Engineer: The target is the sporulation protein YabP from Bacillota. Its strands present hydrophobic side chains beside acidic ones and exposed backbone, so a binder has to cover greasy surface without leaving buried polar groups unpartnered.

The target sequence is: MEENIKKHCVSINERKEVFIDGILKLDSFDKNEFLISTSKGYLHITGKDLTLGNMDMEKGTLSINGSIDSVSYLNSSTEQNKEGFFKKLFK

The starting minibinder, 86 residues long, is: SELIEKLREVIERAREKDGGDPEEIQEARQELNGFFIRVYEAAKEGIEEGEKEEIVREFEALAEEAKNDRIKSVAESNAKAIEQLN

Here is the predicted structure of the unmutated complex.
């Protein structure tokens, strides 16, 4: 269990702050949701009165402030979704 | 300024997509957020106070004018995020 670099972490404090590293891109955001591409997949954060705290694209870090409702990883594999869809069509 | 000119182009495209289908709405949201990232990076290196205020006003104007709630929401959030930059 040796890891030679820190890649991706999500830290949630008091449901009011989220700190994320290992991000590749802030895809979209507004007061109710953040959609973030990370090294481990698409991360979807929902809540209320969400604001962007700090963002550093060189470090790949991002913070979010507000009332956090959920943090979840979306199924980001379009290849898997396409294949499943096509399999249904050909059966 | 260059930033303001680019912002107006992005906002004009968002206005064109405001009545569009869901895919066009998502494109507009992504373009608005993409421009915000450029502003965020510029502001970290220093941005004139008047220029920042004008950018905020442009996003606020789009938020007030837009009919689509998802465009309104992203414009409001961009404006707030820029206001918090020093």
């Amino acid at each position: 269990m040796e890891e030679n670099i820190k890649k991706h972490c999500v830290s949630i404090n008091e449901r009011k702050e989220v700190f994320i590293d290992g991000i590749l891109k802030l895809d979209s955001f507004d007061k109710n949701e953040f959609l973030i591409s990370t090294s481990k997949g698409y991360l979807h954060i929902t809540g209320k009165d969400l604001t962007l705290g700090n963002m550093d694209m060189e470090k790949g870090t991002l913070s979010i402030n507000g009332s956090i409702d959920s943090v979840s990883y979306l199924n980001s594999s379009t290849e898997q979704n396409k294949e499943g869809f096509f399999k249904k069509l050909f059966k | 300024s260059e930033l303001i000119e680019k912002l107006r182009e992005v906002i004009e495209r968002a206005r064109e997509k405001d009545g569009g289908d869901p895919e066009e709405i998502q494109e507009a949201r992504q373009e608005l957020n993409g421009f915000f990232i450029r502003v965020y990076e510029a502001a970290k290196e220093g941005i004139e106070e008047g220029e920042k205020e004008e950018i905020v006003r442009e996003f606020e104007a789009l938020a007030e004018e837009a009919k689509n709630d998802r465009i309104k929401s992203v414009a409001e959030s961009n404006a707030k995020a820029i206001e918090q930059l020093n």

How do they meet?

Analyst: Every structure and every effect on binding here is computed, and none is measured. On binder helix 2, Phe36, Ile37 and Tyr40 cover a patch made of target Leu26, Phe29, Leu52 and Met55. Binder Arg29 forms salt bridges with target Asp30 and Glu33, while binder Asn33 hydrogen-bonds to the target backbone. From helix 4, Ser73 and Ser77 meet the region around target Asp30.

Engineer: With that design as the template, if we make E45A, do we lose affinity?

Analyst: No, predicted affinity is kept. Neither glutamate nor alanine at this helix 2 position holds a contact with the target. Elsewhere, binder Gln26 meets target Phe90 and binder Ala81 meets target Leu52, without evident benefit. The template stays.

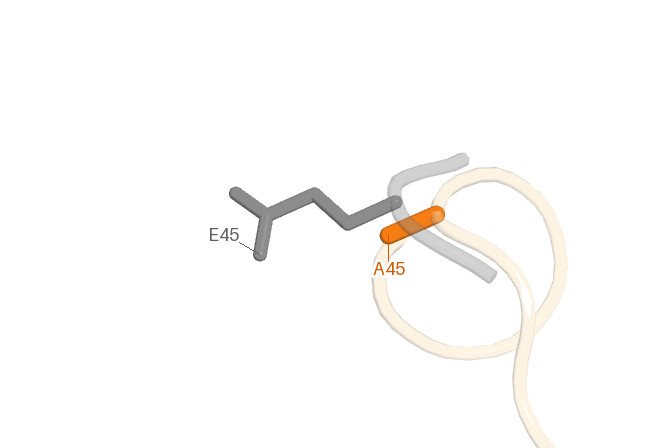
E45A, with the old binder laid onto the new pose, the old side chain gray and the new one orange; target residues, blue in close-ups, are too distant to appear here. In every panel, a dashed line is a polar contact in that particular model; a bond that most other predictions lack is treated as absent in the text.

Engineer: Before I put I47L on the order sheet, does it hurt binding?

Analyst: No, it is predicted to be essentially neutral. Both isomers sit in a binder loop without engaging the target, and we keep Ile47.

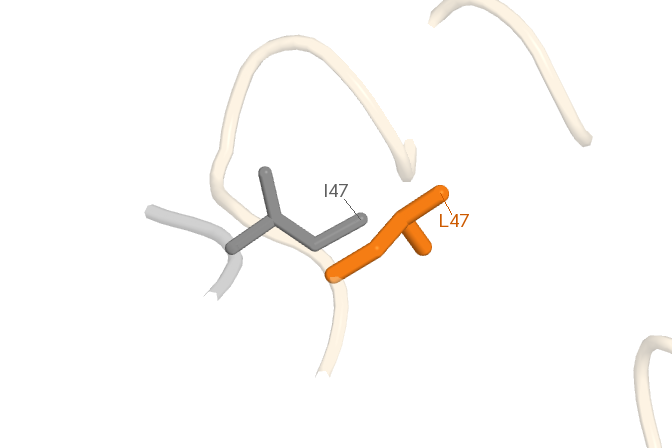
I47L, with no target residue near enough to draw.

Engineer: Is the S77A candidate predicted to be the better binder?

Analyst: No, predicted comparable. Alanine still rests against target Phe29 and Asp30 but lacks the hydroxyl that bonds to the backbone of target Lys31. That bond seems dispensable, though the template retains serine.

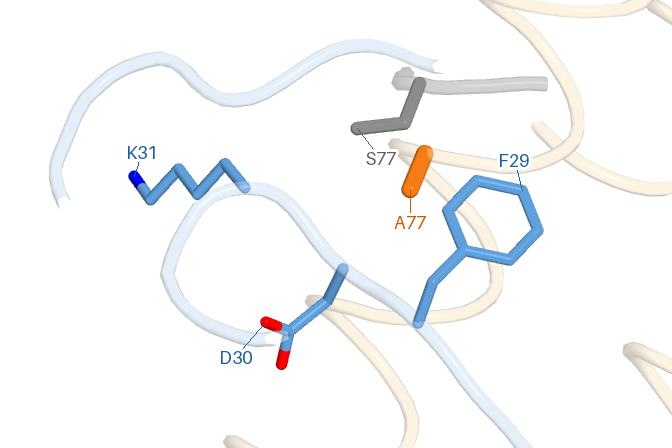
S77A beside target Phe29, Asp30 and Lys31.

Engineer: If we make K44A, do we lose affinity?

Analyst: No, modelled affinity holds. Shortening this helix 2 lysine removes its hydrogen bond to the backbone of target Met55. A flexible lysine may gain little from a bond that water can also supply. The template is unchanged.

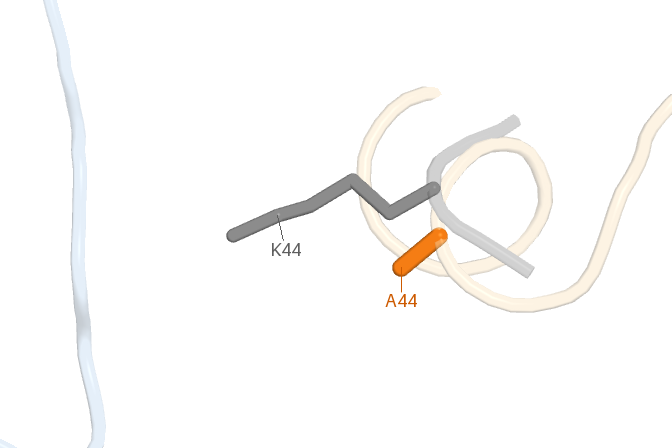
K44A, with the old binder laid onto the new pose and no target residue within drawing range.

Engineer: Before I order N78H, does it hurt binding?

Analyst: No, it is actually predicted to help. Asn78 on helix 4 only grazes target Phe29, whereas histidine lies against it, plausibly because a ring offers a broader face. Binder Asn33 also trades its backbone bond at target Phe29 for bonds at Leu26 and Asp27, and binder Arg29 loses its bridge to target Asp30. This candidate becomes the template.

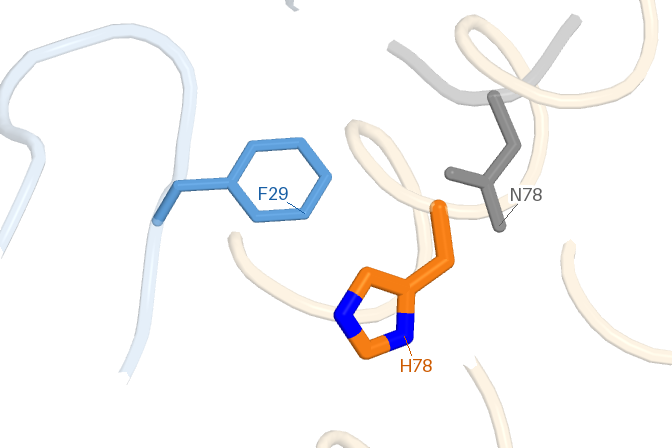
N78H beside target Phe29.

Engineer: Is K80E predicted to bind better?

Analyst: No, about the same. Binder Lys80 on helix 4 leans on target Thr51, and glutamate only brushes it. Meanwhile, binder Glu23 pairs with target Lys87 but nears the like charge of target Glu83, effects that may cancel. Lys80 stays.

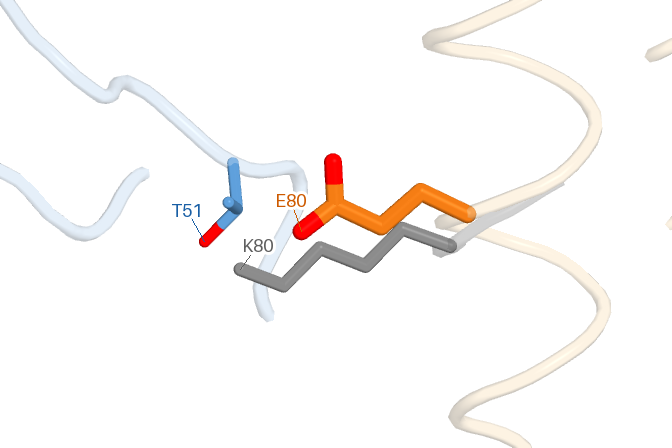
K80E beside target Thr51.

Engineer: Does Q30L cost us affinity?

Analyst: No, computed affinity is kept. Gln30 on helix 2 has no stable partner in this template, and leucine just skims target Asp27, whose charge offers a hydrocarbon little. We keep glutamine.

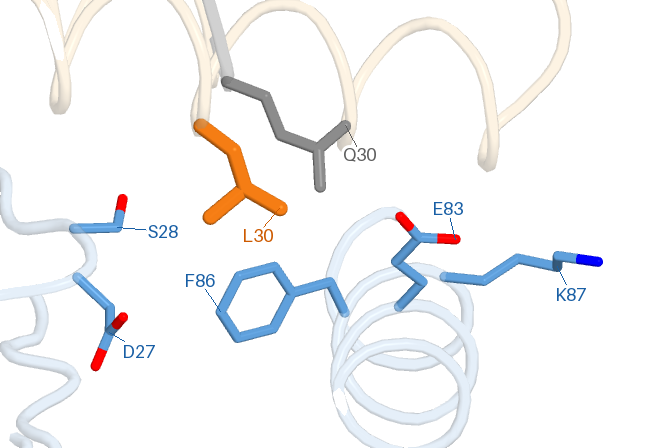
Q30L with target Asp27, Ser28, Glu83, Phe86 and Lys87.

Engineer: Before E41G goes on the order sheet, does binding suffer?

Analyst: No, the prediction is essentially neutral. The glutamate's faint contact with target Met57 disappears. Glycine generally destabilizes helices, but no penalty shows at this spot in helix 2. The change is not carried forward.

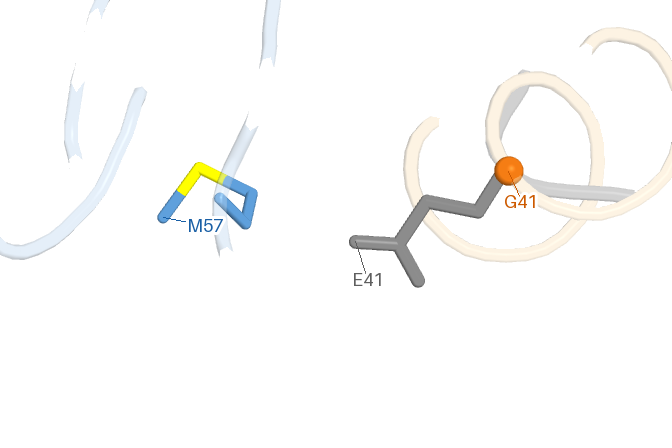
E41G beside target Met57.

Engineer: Is the Y40H candidate predicted to be the better binder?

Analyst: Yes, predicted better. Binder Tyr40 contacts target Leu52 and Met55 and bonds to the Met55 backbone, while histidine keeps only the packing against Met55. The pose shifts, so that binder Gln26 hydrogen-bonds to target Ser28 and binder Arg29 regains target Asp30, although binder Lys44, Lys80 and Ala81 lose contacts. The smaller ring may let helix 2 settle more favorably. The template now carries N78H/Y40H.

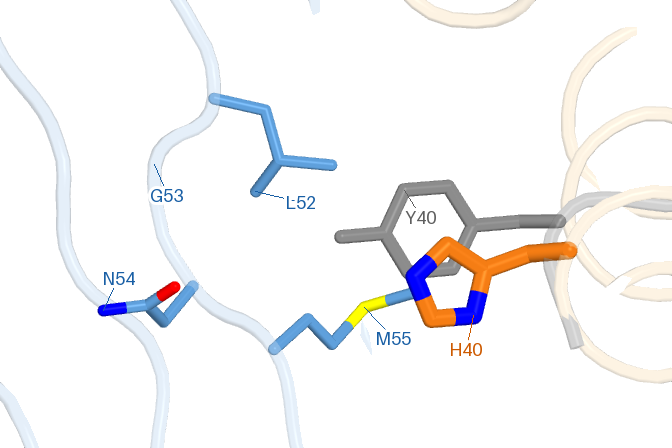
Y40H with target Leu52, Gly53, Asn54 and Met55.

Engineer: If we make E23R, do we lose affinity?

Analyst: No, it is expected to hold. Glu23, early in helix 2, has no lasting target contact here, and arginine merely grazes target Phe90. Binder Gln26 also reaches target Leu89, but the template stays.

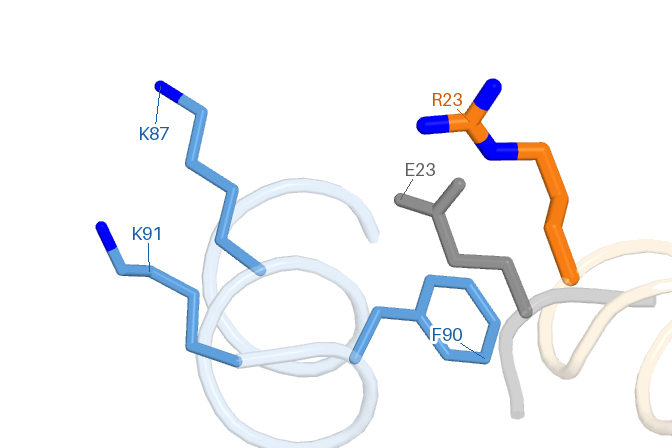
E23R with target Lys87, Phe90 and Lys91.

Engineer: Before I order F36V, does it hurt binding?

Analyst: Yes, predicted binding suffers badly. Binder Phe36 lies against target Phe29 and Leu52, and valine is probably too short to span them, besides being less suited to a helix. The candidate cannot be placed reliably on the target, so its contacts are unknown. Phe36 stays.

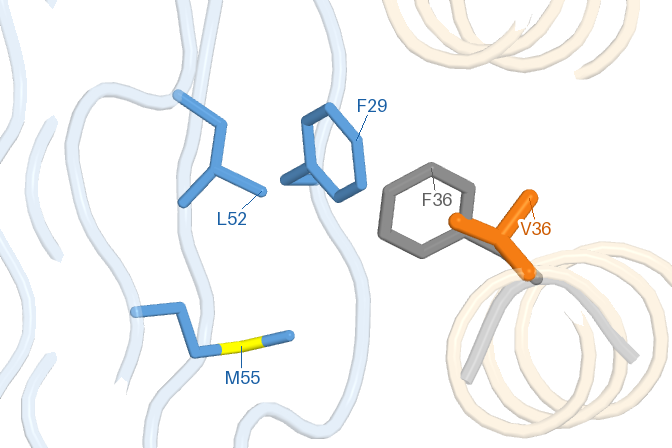
F36V laid onto the earlier design's pose, with target Phe29, Leu52 and Met55.

Engineer: Is V74T predicted to be the better binder?

Analyst: Yes, predicted better. On helix 4, both valine and threonine only brush target Phe29 and Asp30, so local contacts don't explain it. Elsewhere, binder Arg29 meets target Ser28, binder Ile37 meets target Leu26, and binder Arg70 bonds to the backbone of target Leu89, which may reflect a subtle reseating. V74T joins the template.

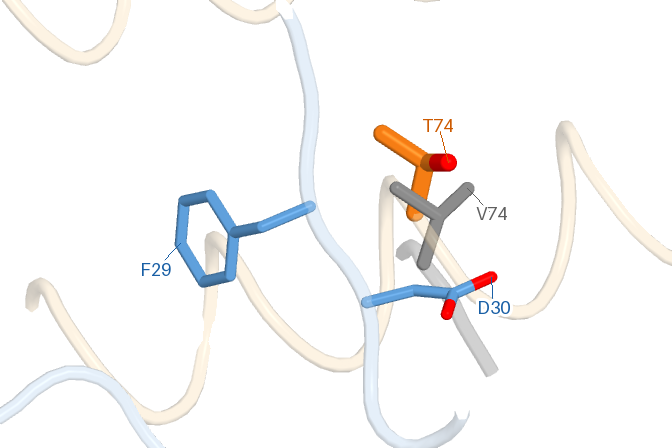
V74T beside target Phe29 and Asp30.

Engineer: If we make N33R, do we lose affinity?

Analyst: Yes, predicted affinity falls sharply. Binder Asn33 nestles against target Asp27 and Ser28 and hydrogen-bonds to the backbone of Leu26 and Asp27. With arginine, no trustworthy bound arrangement emerges. A short amide that both donates and accepts hydrogen bonds suits exposed backbone, and a long cation probably cannot fit the same space. We keep Asn33.

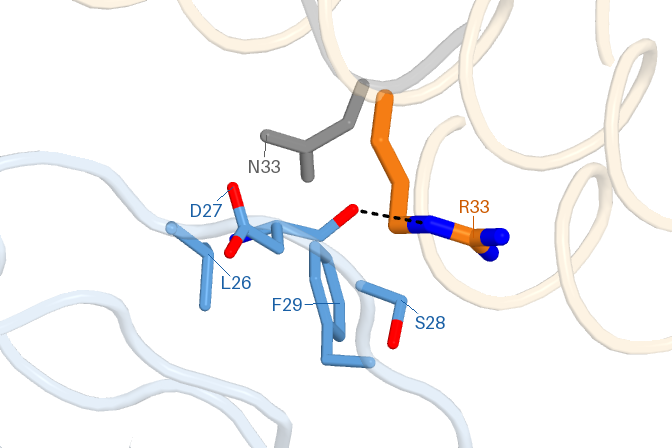
N33R with target Leu26, Asp27, Ser28 and Phe29.

Engineer: Before I put R29M on the order sheet, does it hurt binding?

Analyst: Yes, modelled binding is far worse. Binder Arg29 rests on target Ser28 and bridges to Asp30 and Glu33, whereas the methionine candidate has no dependable placement. Methionine offers a long chain without charge, which suggests that pairing with those acids matters. Arg29 stays.

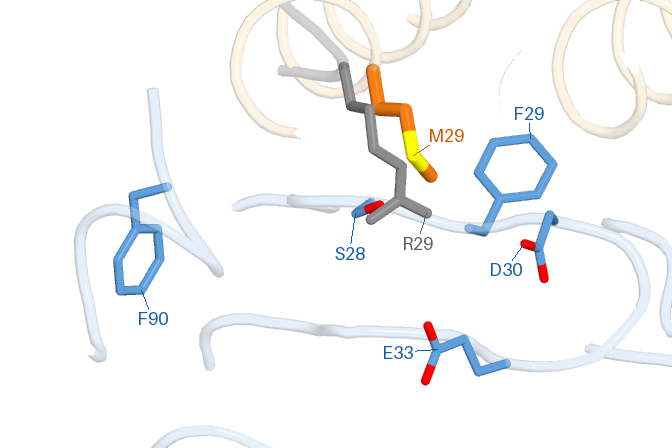
R29M with target Ser28, Phe29, Asp30, Glu33 and Phe90.

Engineer: Is E23K predicted to bind better?

Analyst: No, predicted comparable. In this template, binder Glu23 sits against the like charge of target Glu83, while lysine lies against target Phe86. Relieving the apparent repulsion brings no clear gain, so, as with arginine, charge here seems to matter little. The template stands.

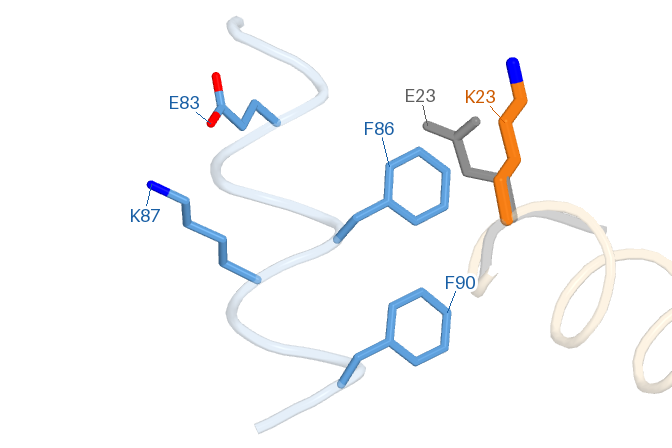
E23K with target Glu83, Phe86, Lys87 and Phe90.

Engineer: If we make T74R, do we lose affinity?

Analyst: Yes, computed affinity drops steeply. Where threonine only skims target Phe29 and Asp30, arginine presses against target Ser28 and hydrogen-bonds to it and to the Phe29 backbone. However, binder Gln26 loses its bond to target Ser28, binder Arg29 loses its contact there, and binder Gln30 leaves target Asp27. The bulky newcomer appears to crowd out helix 2, and we keep Thr74.

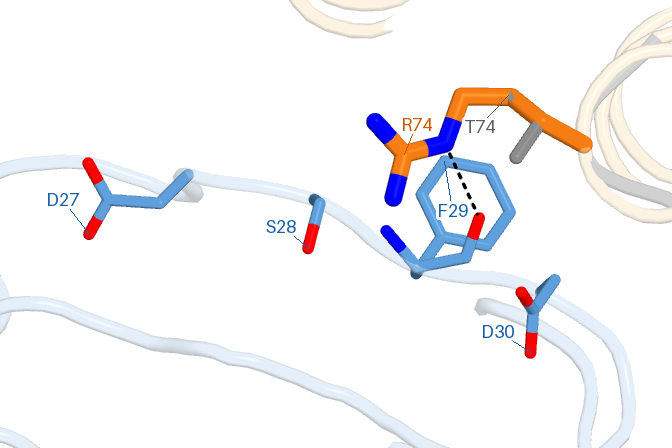
T74R with target Asp27, Ser28, Phe29 and Asp30.

Engineer: Which design comes out best overall?

Analyst: The one carrying N78H/Y40H/V74T, which has a confidently modelled interface and is predicted to bind far better than the start.

Its sequence is: SELIEKLREVIERAREKDGGDPEEIQEARQELNGFFIRVHEAAKEGIEEGEKEEIVREFEALAEEAKNDRIKSTAESHAKAIEQLN

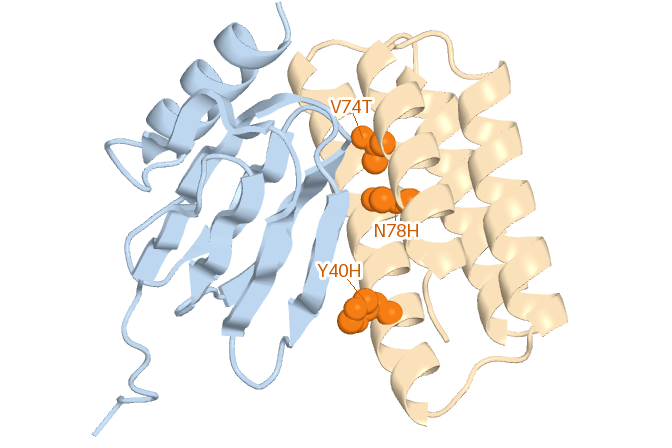
The whole final complex, with the target pale blue, the binder pale orange and the side chains that differ from the start as orange spheres.

Engineer: What does this target want from a binder?

Analyst: On helix 2, the predictions favor a positive Arg29 for target Asp30 and Glu33, a compact Asn33 amide for the backbone of target Leu26 and Asp27, and an aromatic Phe36 across target Phe29 and Leu52. Binder Ile37 adds hydrophobic cover, though no candidate tests it, and histidine is preferred to tyrosine at binder position 40, beside target Met55. On helix 4, they favor His78 against target Phe29 and a small, polar Thr74.

The changes tried at binder positions 23, 30, 41, 44, 45, 47, 77 and 80 make little predicted difference. The predictions argue against removing the charge at 29, shrinking the aromatic side chain at 36, or putting a long arginine at 33 or 74, where even new hydrogen bonds may not repay the contacts displaced.